# Substitutions in a minibinder against Clostridium FliJ

The target is the flagellar protein FliJ from Clostridium.

Target sequence: MSYKFKLQKLLDIREEKEEGKKREFVQAMTSQNLVEKKIKEFKTDYNQYKNVPLNLSTVERKVVLKYLNTLNMAIETEEKELKNRKVATENKRKELVQAQVERKTVEILKEKDYKRFKDEESMKEQKQADEFALYGHIRKVAERR

Starting binder: SSSSSPSSSLLLKIMAHAFKRLEKHLKEAAEESSDDDDDDDDDSVKSDKKIAEFIDEFMKFIQEELKKAAKSQ

The predicted pose of the binder on its target:
Amino acid sequence: MSYKFKLQKLLDIREEKEEGKKREFVQAMTSQNLVEKKIKEFKTDYNQYKNVPLNLSTVERKVVLKYLNTLNMAIETEEKELKNRKVATENKRKELVQAQVERKTVEILKEKDYKRFKDEESMKEQKQADEFALYGHIRKVAERR
Amino acid sequence: SSSSSPSSSLLLKIMAHAFKRLEKHLKEAAEESSDDDDDDDDDSVKSDKKIAEFIDEFMKFIQEELKKAAKSQ
């Protein structure tokens, strides 16, 4: 006969919750990585133009300086965003870990219950085999006559 | 180096970088579906809008400086 775990519906619910939290964590990490990439790109541009020789025309000098300032403002904006993203990612990580623990707890109960079921089935089979052997012996003795 | 590099080449490079970044951040800001409402995720769309505004102001600054240079011709 098939095994049936009484708390299977709870386990299924916890597995669904864990998967949802995993998706949320991945989304937070992806968002954080995108912000980190933007910051890296802005800093690369800043360093590229920061080292331009100073023999530029007046217009070129104004444009370069304004662009560097624009990049600094963008970098500052994204660094504040990155700080927020890191907090969000860590919070989602903690939520995922909690969901994993909650699912694992029920999983362990299922493992123990299954082992009990299998032990009970083994005991039934042994008892039945002992009864057949005894019945055959009793019948054999009864037939001597 | 003592060589005077072509000034239009530098301006073109800066304008190309600024335009590409403006386009990128406007695209990302336009992806303002209702995803930014609940998860308390953040204001990624707001940040992109703000950056696009910085770059747009820079582009306007360039246009004004080029107009000034053309008038002093």

Nothing here was measured: all structures and effects on binding are a model's predictions.

## D41Y/E57N

Q: The starting binder is the first incumbent. How does D41Y/E57N, in its second helix, compare?

A: Predicted affinity falls sharply. Binder D41 has no stable target partner and E57 only grazes the target's K66, yet the model cannot place the mutant with confidence. These sparse contacts do not explain the loss. The incumbent stays.

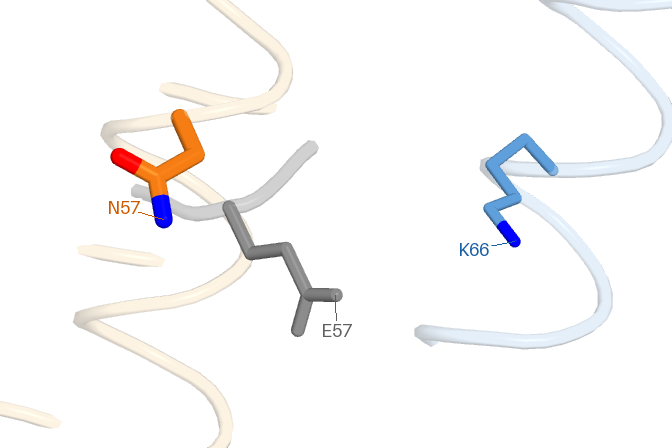
E57N near target K66, with the old side chain in gray, the new one in orange and target residues in blue. Throughout, dashed lines are the polar contacts of just the one model drawn; the text counts only contacts that most of the models share.

## L11Q/E57L

Q: What happens with L11Q/E57L, one substitution in each binder helix?

A: The mutant is far less likely to bind, by the model, and is dropped. Binder L11 rests against the target's V63, while E57 is peripheral. The mutant has no reliable pose, plausibly because polar glutamine suits the valine surface poorly, though this pair alone cannot assign blame.

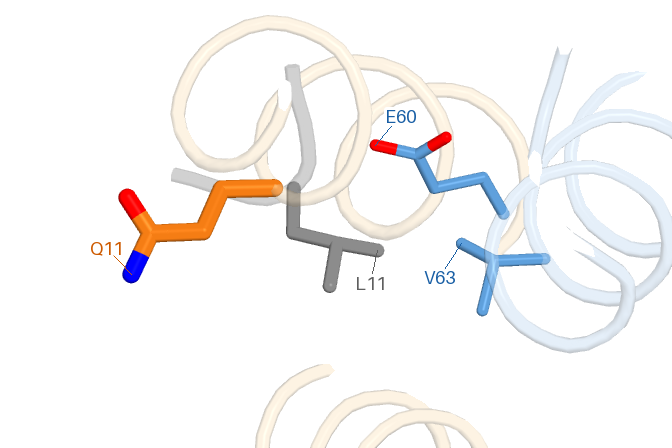
L11Q with target E60 and V63, the mutant overlaid on the incumbent's pose.

## E57L

Q: What does E57L do alone?

A: Predicted binding is about the same, so the incumbent stays. Leucine gives up the glancing contact with target K66. Elsewhere, binder H17 gains a hydrogen bond to target Y67, and binder S7 loses its bond to target E60. Since E57L is tolerated, L11Q probably drives the previous loss.

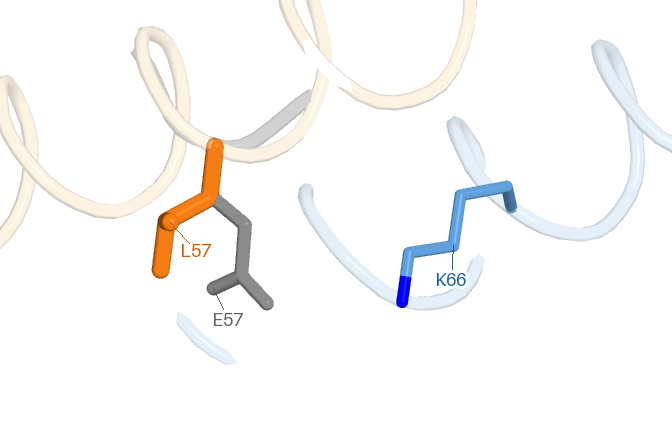
E57L beside target K66.

## D39S/F58S

Q: How does the binder fare with D39S/F58S in helix 2?

A: It is predicted to bind far worse, and neither substitution is kept. Binder D39 has no lasting contact, but F58 lies across the target's V63, K66, Y67 and T70. A small, polar serine cannot cover that patch, which may be why no dependable complex emerges.

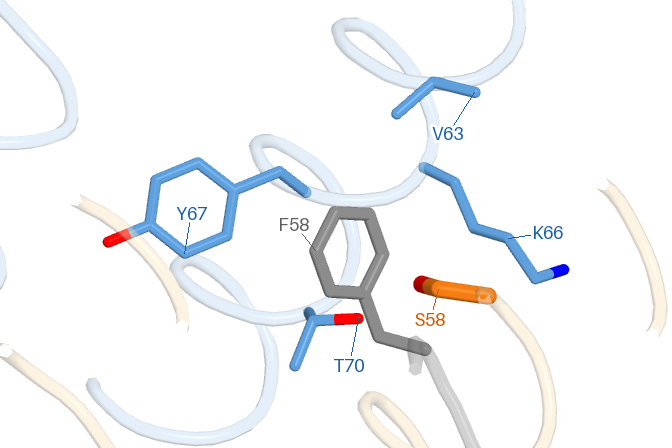
F58S among target V63, K66, Y67 and T70.

## D41S/F54L

Q: What follows from D41S/F54L, also in helix 2?

A: The score is essentially level, and the incumbent remains. Leucine meets target M73 and A74 just as the binder's F54 does, suggesting that an aromatic ring is optional here. Binder position 41 still has no steady partner, while binder S47 gains contact with target E81.

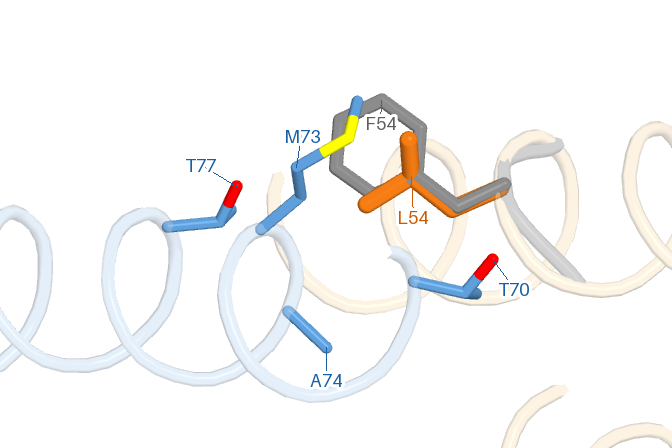
F54L with target T70, M73, A74 and T77.

## P6Y/D39E

Q: What is the effect of P6Y/D39E, early in helix 1 and in helix 2 respectively?

A: The result is a predicted loss, and the pair is set aside. Binder P6 only brushes target E60, and binder D39 holds no steady contact. The mutant's placement is uncertain, and the contacts offer no clear cause.

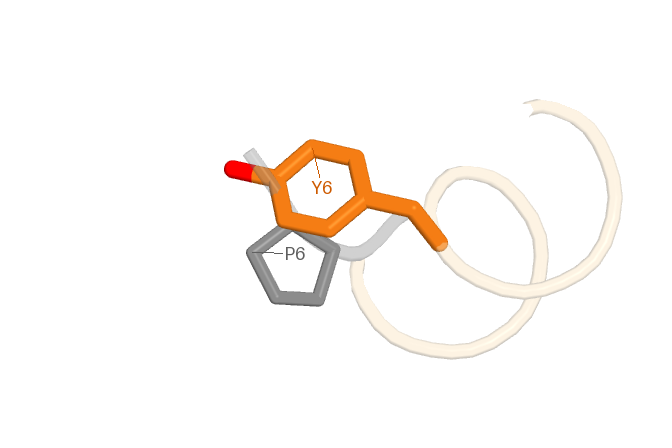
P6Y, with no target residue near enough to draw.

## D42K/I55V

Q: Where does the helix 2 mutant D42K/I55V stand?

A: It is far inferior by the score and is discarded. Binder D42 has no persistent partner, and I55 only skims target T70. The mutant cannot be docked convincingly. Charge reversal or valine's lower helix propensity might matter, but the contacts do not settle it.

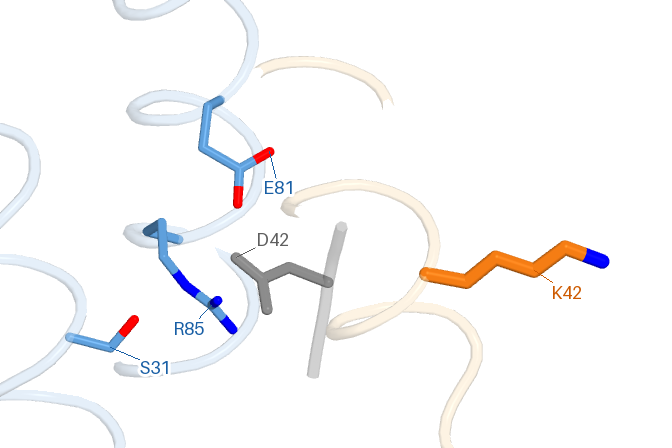
D42K with target S31, E81 and R85, the mutant superimposed on the incumbent's pose.

## K50R/F58Y

Q: How does helix 2 respond to K50R/F58Y?

A: Predicted affinity falls steeply, leaving the incumbent in place. Binder K50 leans on target T77, and binder F58 covers target V63, K66, Y67 and T70. The mutant yields no trustworthy pose. Tyrosine's hydroxyl may be costly to bury in that patch, although the arginine could also contribute.

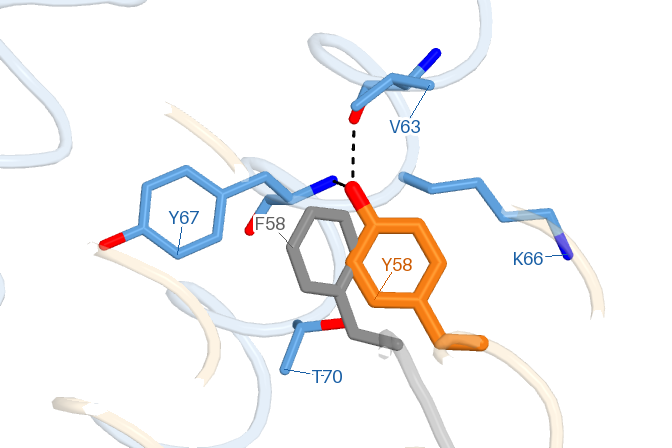
F58Y against target V63, K66, Y67 and T70.

## E28Q

Q: What comes of neutralizing a helix 1 charge with E28Q?

A: The mutant is about as likely to bind, by the model, and is not adopted. The salt bridge from binder E28 to target K38 disappears, as do a hydrogen bond and packing between binder S7 and target E60. Those contacts appear dispensable here, perhaps because water competes well for such polar groups.

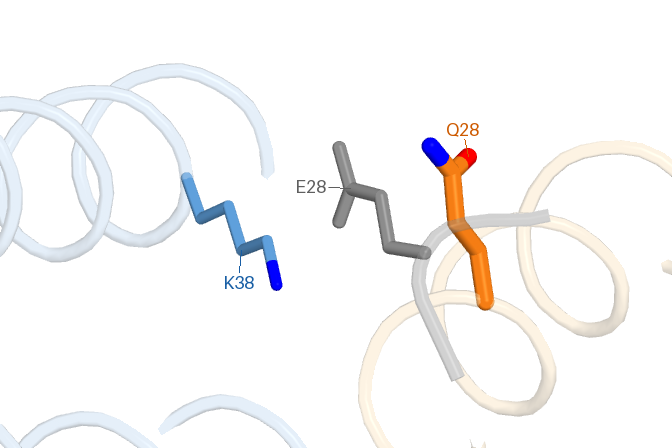
E28Q next to target K38.

## I62V

Q: I62V trims one carbon from a side chain late in helix 2. What is the outcome?

A: Predicted affinity rises, and this mutant becomes the incumbent. Isoleucine and valine are both branched and hydrophobic, and both sit against the target's V63. The smaller residue may fit more comfortably, but the unchanged partner leaves the gain unexplained.

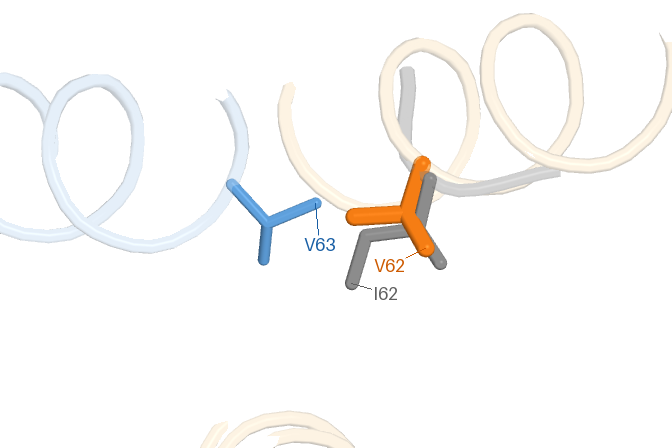
I62V facing target V63.

## D48M/I51K

Q: With V62 carried forward, what does D48M/I51K do in helix 2?

A: It brings a large predicted loss and is rejected. Binder D48 forms a salt bridge with target K38, though it lies near the like-charged target E78. Binder I51 nestles against target F42, A74 and E78. The mutant has no credible pose. Methionine cannot keep the bridge, and lysine would bring charge into a partly nonpolar site, so either could be responsible.

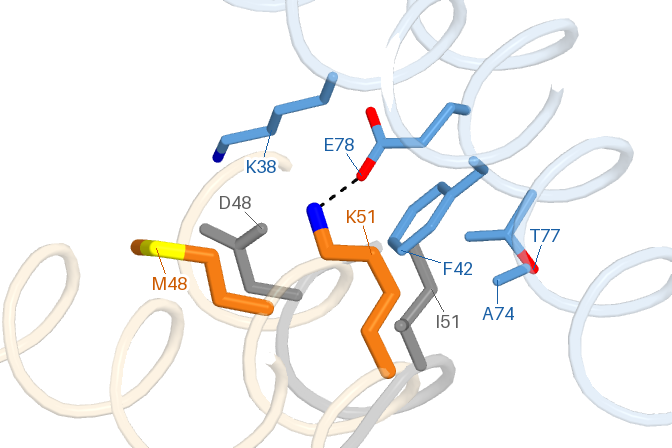
I51K and D48M with target K38, F42, A74, T77 and E78.

## D40A

Q: How does D40A in helix 2 compare?

A: Predicted affinity hardly moves, and the incumbent keeps D40. Neither aspartate nor alanine engages the target steadily here, which fits the neutral result. Binder I14 picks up contact with target V63, without evident benefit.

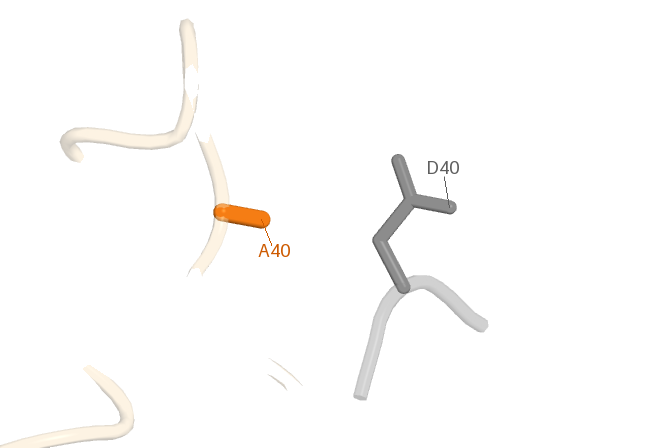
D40A, with the incumbent overlaid on the mutant's pose and no target residue close enough to show.

## R21H/S44L

Q: What results from R21H/S44L, which alters both helices?

A: The mutant is predicted to bind better and takes over as incumbent. Binder R21 forms salt bridges with target E41 and D45; histidine gives these up, but hydrogen-bonds to D45 and stays against target F42. At binder position 44, a backbone hydrogen bond to target E81 gives way to leucine packing against target E81 and R85.

Elsewhere, binder L11 and I14 gain contact with target E60 and V63 respectively, while binder S47 loses a hydrogen bond to target E78 and binder K50 leaves target T77. Leucine may help by covering the carbon stems of charged side chains and by favoring a helix, but neither substitution can be credited alone.

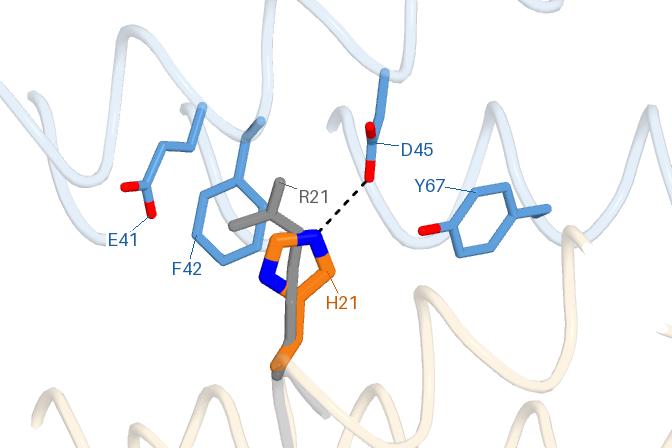
R21H with target E41, F42, D45 and Y67.

## F58A/F61M

Q: On this incumbent, what is the effect of F58A/F61M in helix 2?

A: Binding is far less likely, by the model, so both phenylalanines stay. Binder F58 spans target V63, K66, Y67 and T70, whereas alanine reaches only V63. Binder F61 lies along target K62 and K66, whereas methionine turns to V63.

The pose shifts too. New contacts form with target E41 and T77, but binder E28 loses its bridge to target K38 and binder L44 leaves target E81. Loss of broad aromatic packing is a likely cause, with each substitution's share unknown.

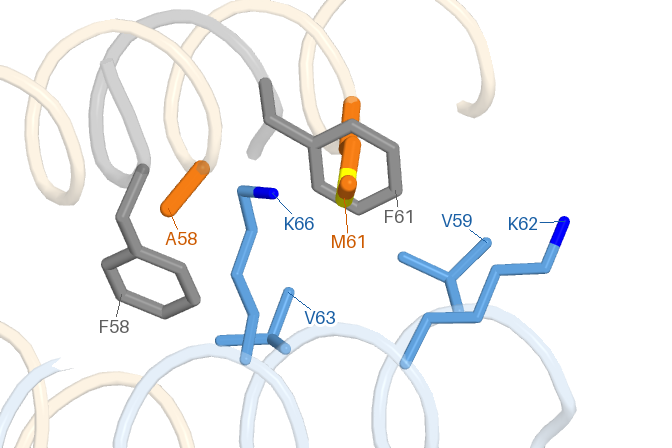
F58A and F61M with target V59, K62, V63 and K66, the incumbent overlaid on the mutant's pose.

## D43S/S47T

Q: What happens when helix 2 receives D43S/S47T?

A: The mutant is superior by the score and is the new incumbent. Binder D43 only grazes target E81, and binder S47 lightly brushes target T77, E78 and E81. Now S43 hydrogen-bonds to target E81 and N84, while T47 both bonds to and rests against E81. Binder D40 also gains a salt bridge to target R85, and binder H17 regains its hydrogen bond to target Y49.

Hydroxyl donors plausibly suit the target's glutamate better than a repelling aspartate does, though the gain belongs to the pair.

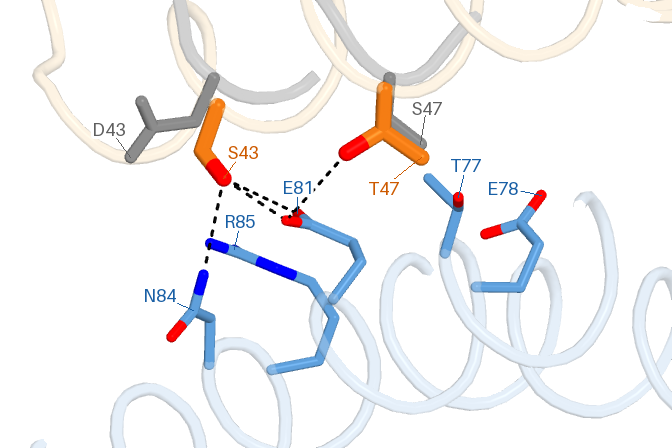
S47T and D43S with target T77, E78, E81, N84 and R85.

## F54S/V62P

Q: How does F54S/V62P, further along helix 2, fare?

A: Predicted affinity falls a long way, and the incumbent holds. Binder F54 contacts target M73 and A74, and binder V62 meets target V63. The mutant cannot be positioned reliably. Serine removes nonpolar surface and proline tends to break helices, so both are plausible causes.

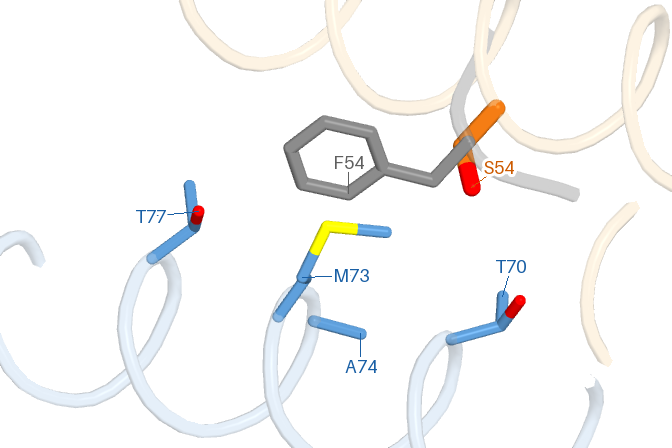
F54S with target T70, M73, A74 and T77, the mutant placed on the incumbent's pose.

## S8T

Q: What does S8T do near the start of helix 1?

A: There is no appreciable predicted gain or loss, and the binder keeps S8. Serine and threonine both make only marginal contact with target E60, so the added methyl group seems to have little to act on.

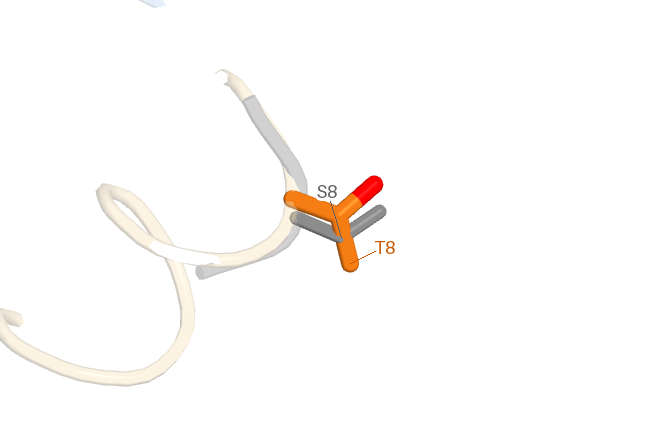
S8T, with no target residue within drawing range.

## The final design

The best design carries R21H/D43S/S44L/S47T/I62V. It is predicted to bind far better than the starting binder, and its interface is modelled with confidence.

Final sequence: SSSSSPSSSLLLKIMAHAFKHLEKHLKEAAEESSDDDDDDDDSLVKTDKKIAEFIDEFMKFVQEELKKAAKSQ

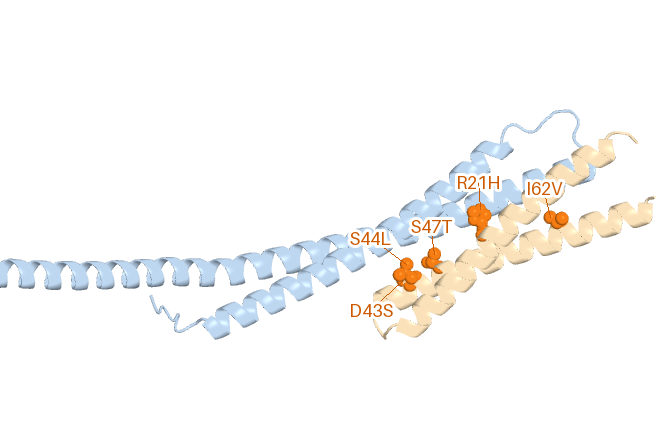
The final complex, with the target in pale blue, the binder in pale orange and the side chains that differ from the start as orange spheres.

## What this target wants from a binder

The predictions favor a hydrophobic face spanning both binder helices. On helix 1, L10, L11 and I14 together cover target Y49, V63, V64 and Y67. On helix 2, I51 and F54 cover the region of target F42, M73 and A74, while binder F58, F61 and V62 gather around target V63 and K66. Binder position 54 appears to accept leucine, and position 62 favors valine over isoleucine. Phenylalanine is the safest choice at 58: every mutant replacing it is far inferior by the score, although each carries a second substitution.

Near target E81, N84 and R85, the model favors small hydroxyl side chains at binder positions 43 and 47. It also favors leucine at 44 together with histidine at 21, the latter facing target F42 and D45. Salt bridges join binder K24 to target E41, binder E28 and D48 to target K38, binder D40 to target R85, and binder E65 to target K62, though the E28 bridge appears expendable in the starting design.

The predictions argue against polar or charged residues at binder positions 11, 51, 54 and 58, against shrinking the aromatic pair at 58 and 61, and against proline within helix 2, all inferred from paired substitutions. Peripheral positions such as 8 and 57 tolerate the single changes tried, but some pairs with little target contact bring large predicted losses, so a position at the edge of the interface is not automatically safe to change.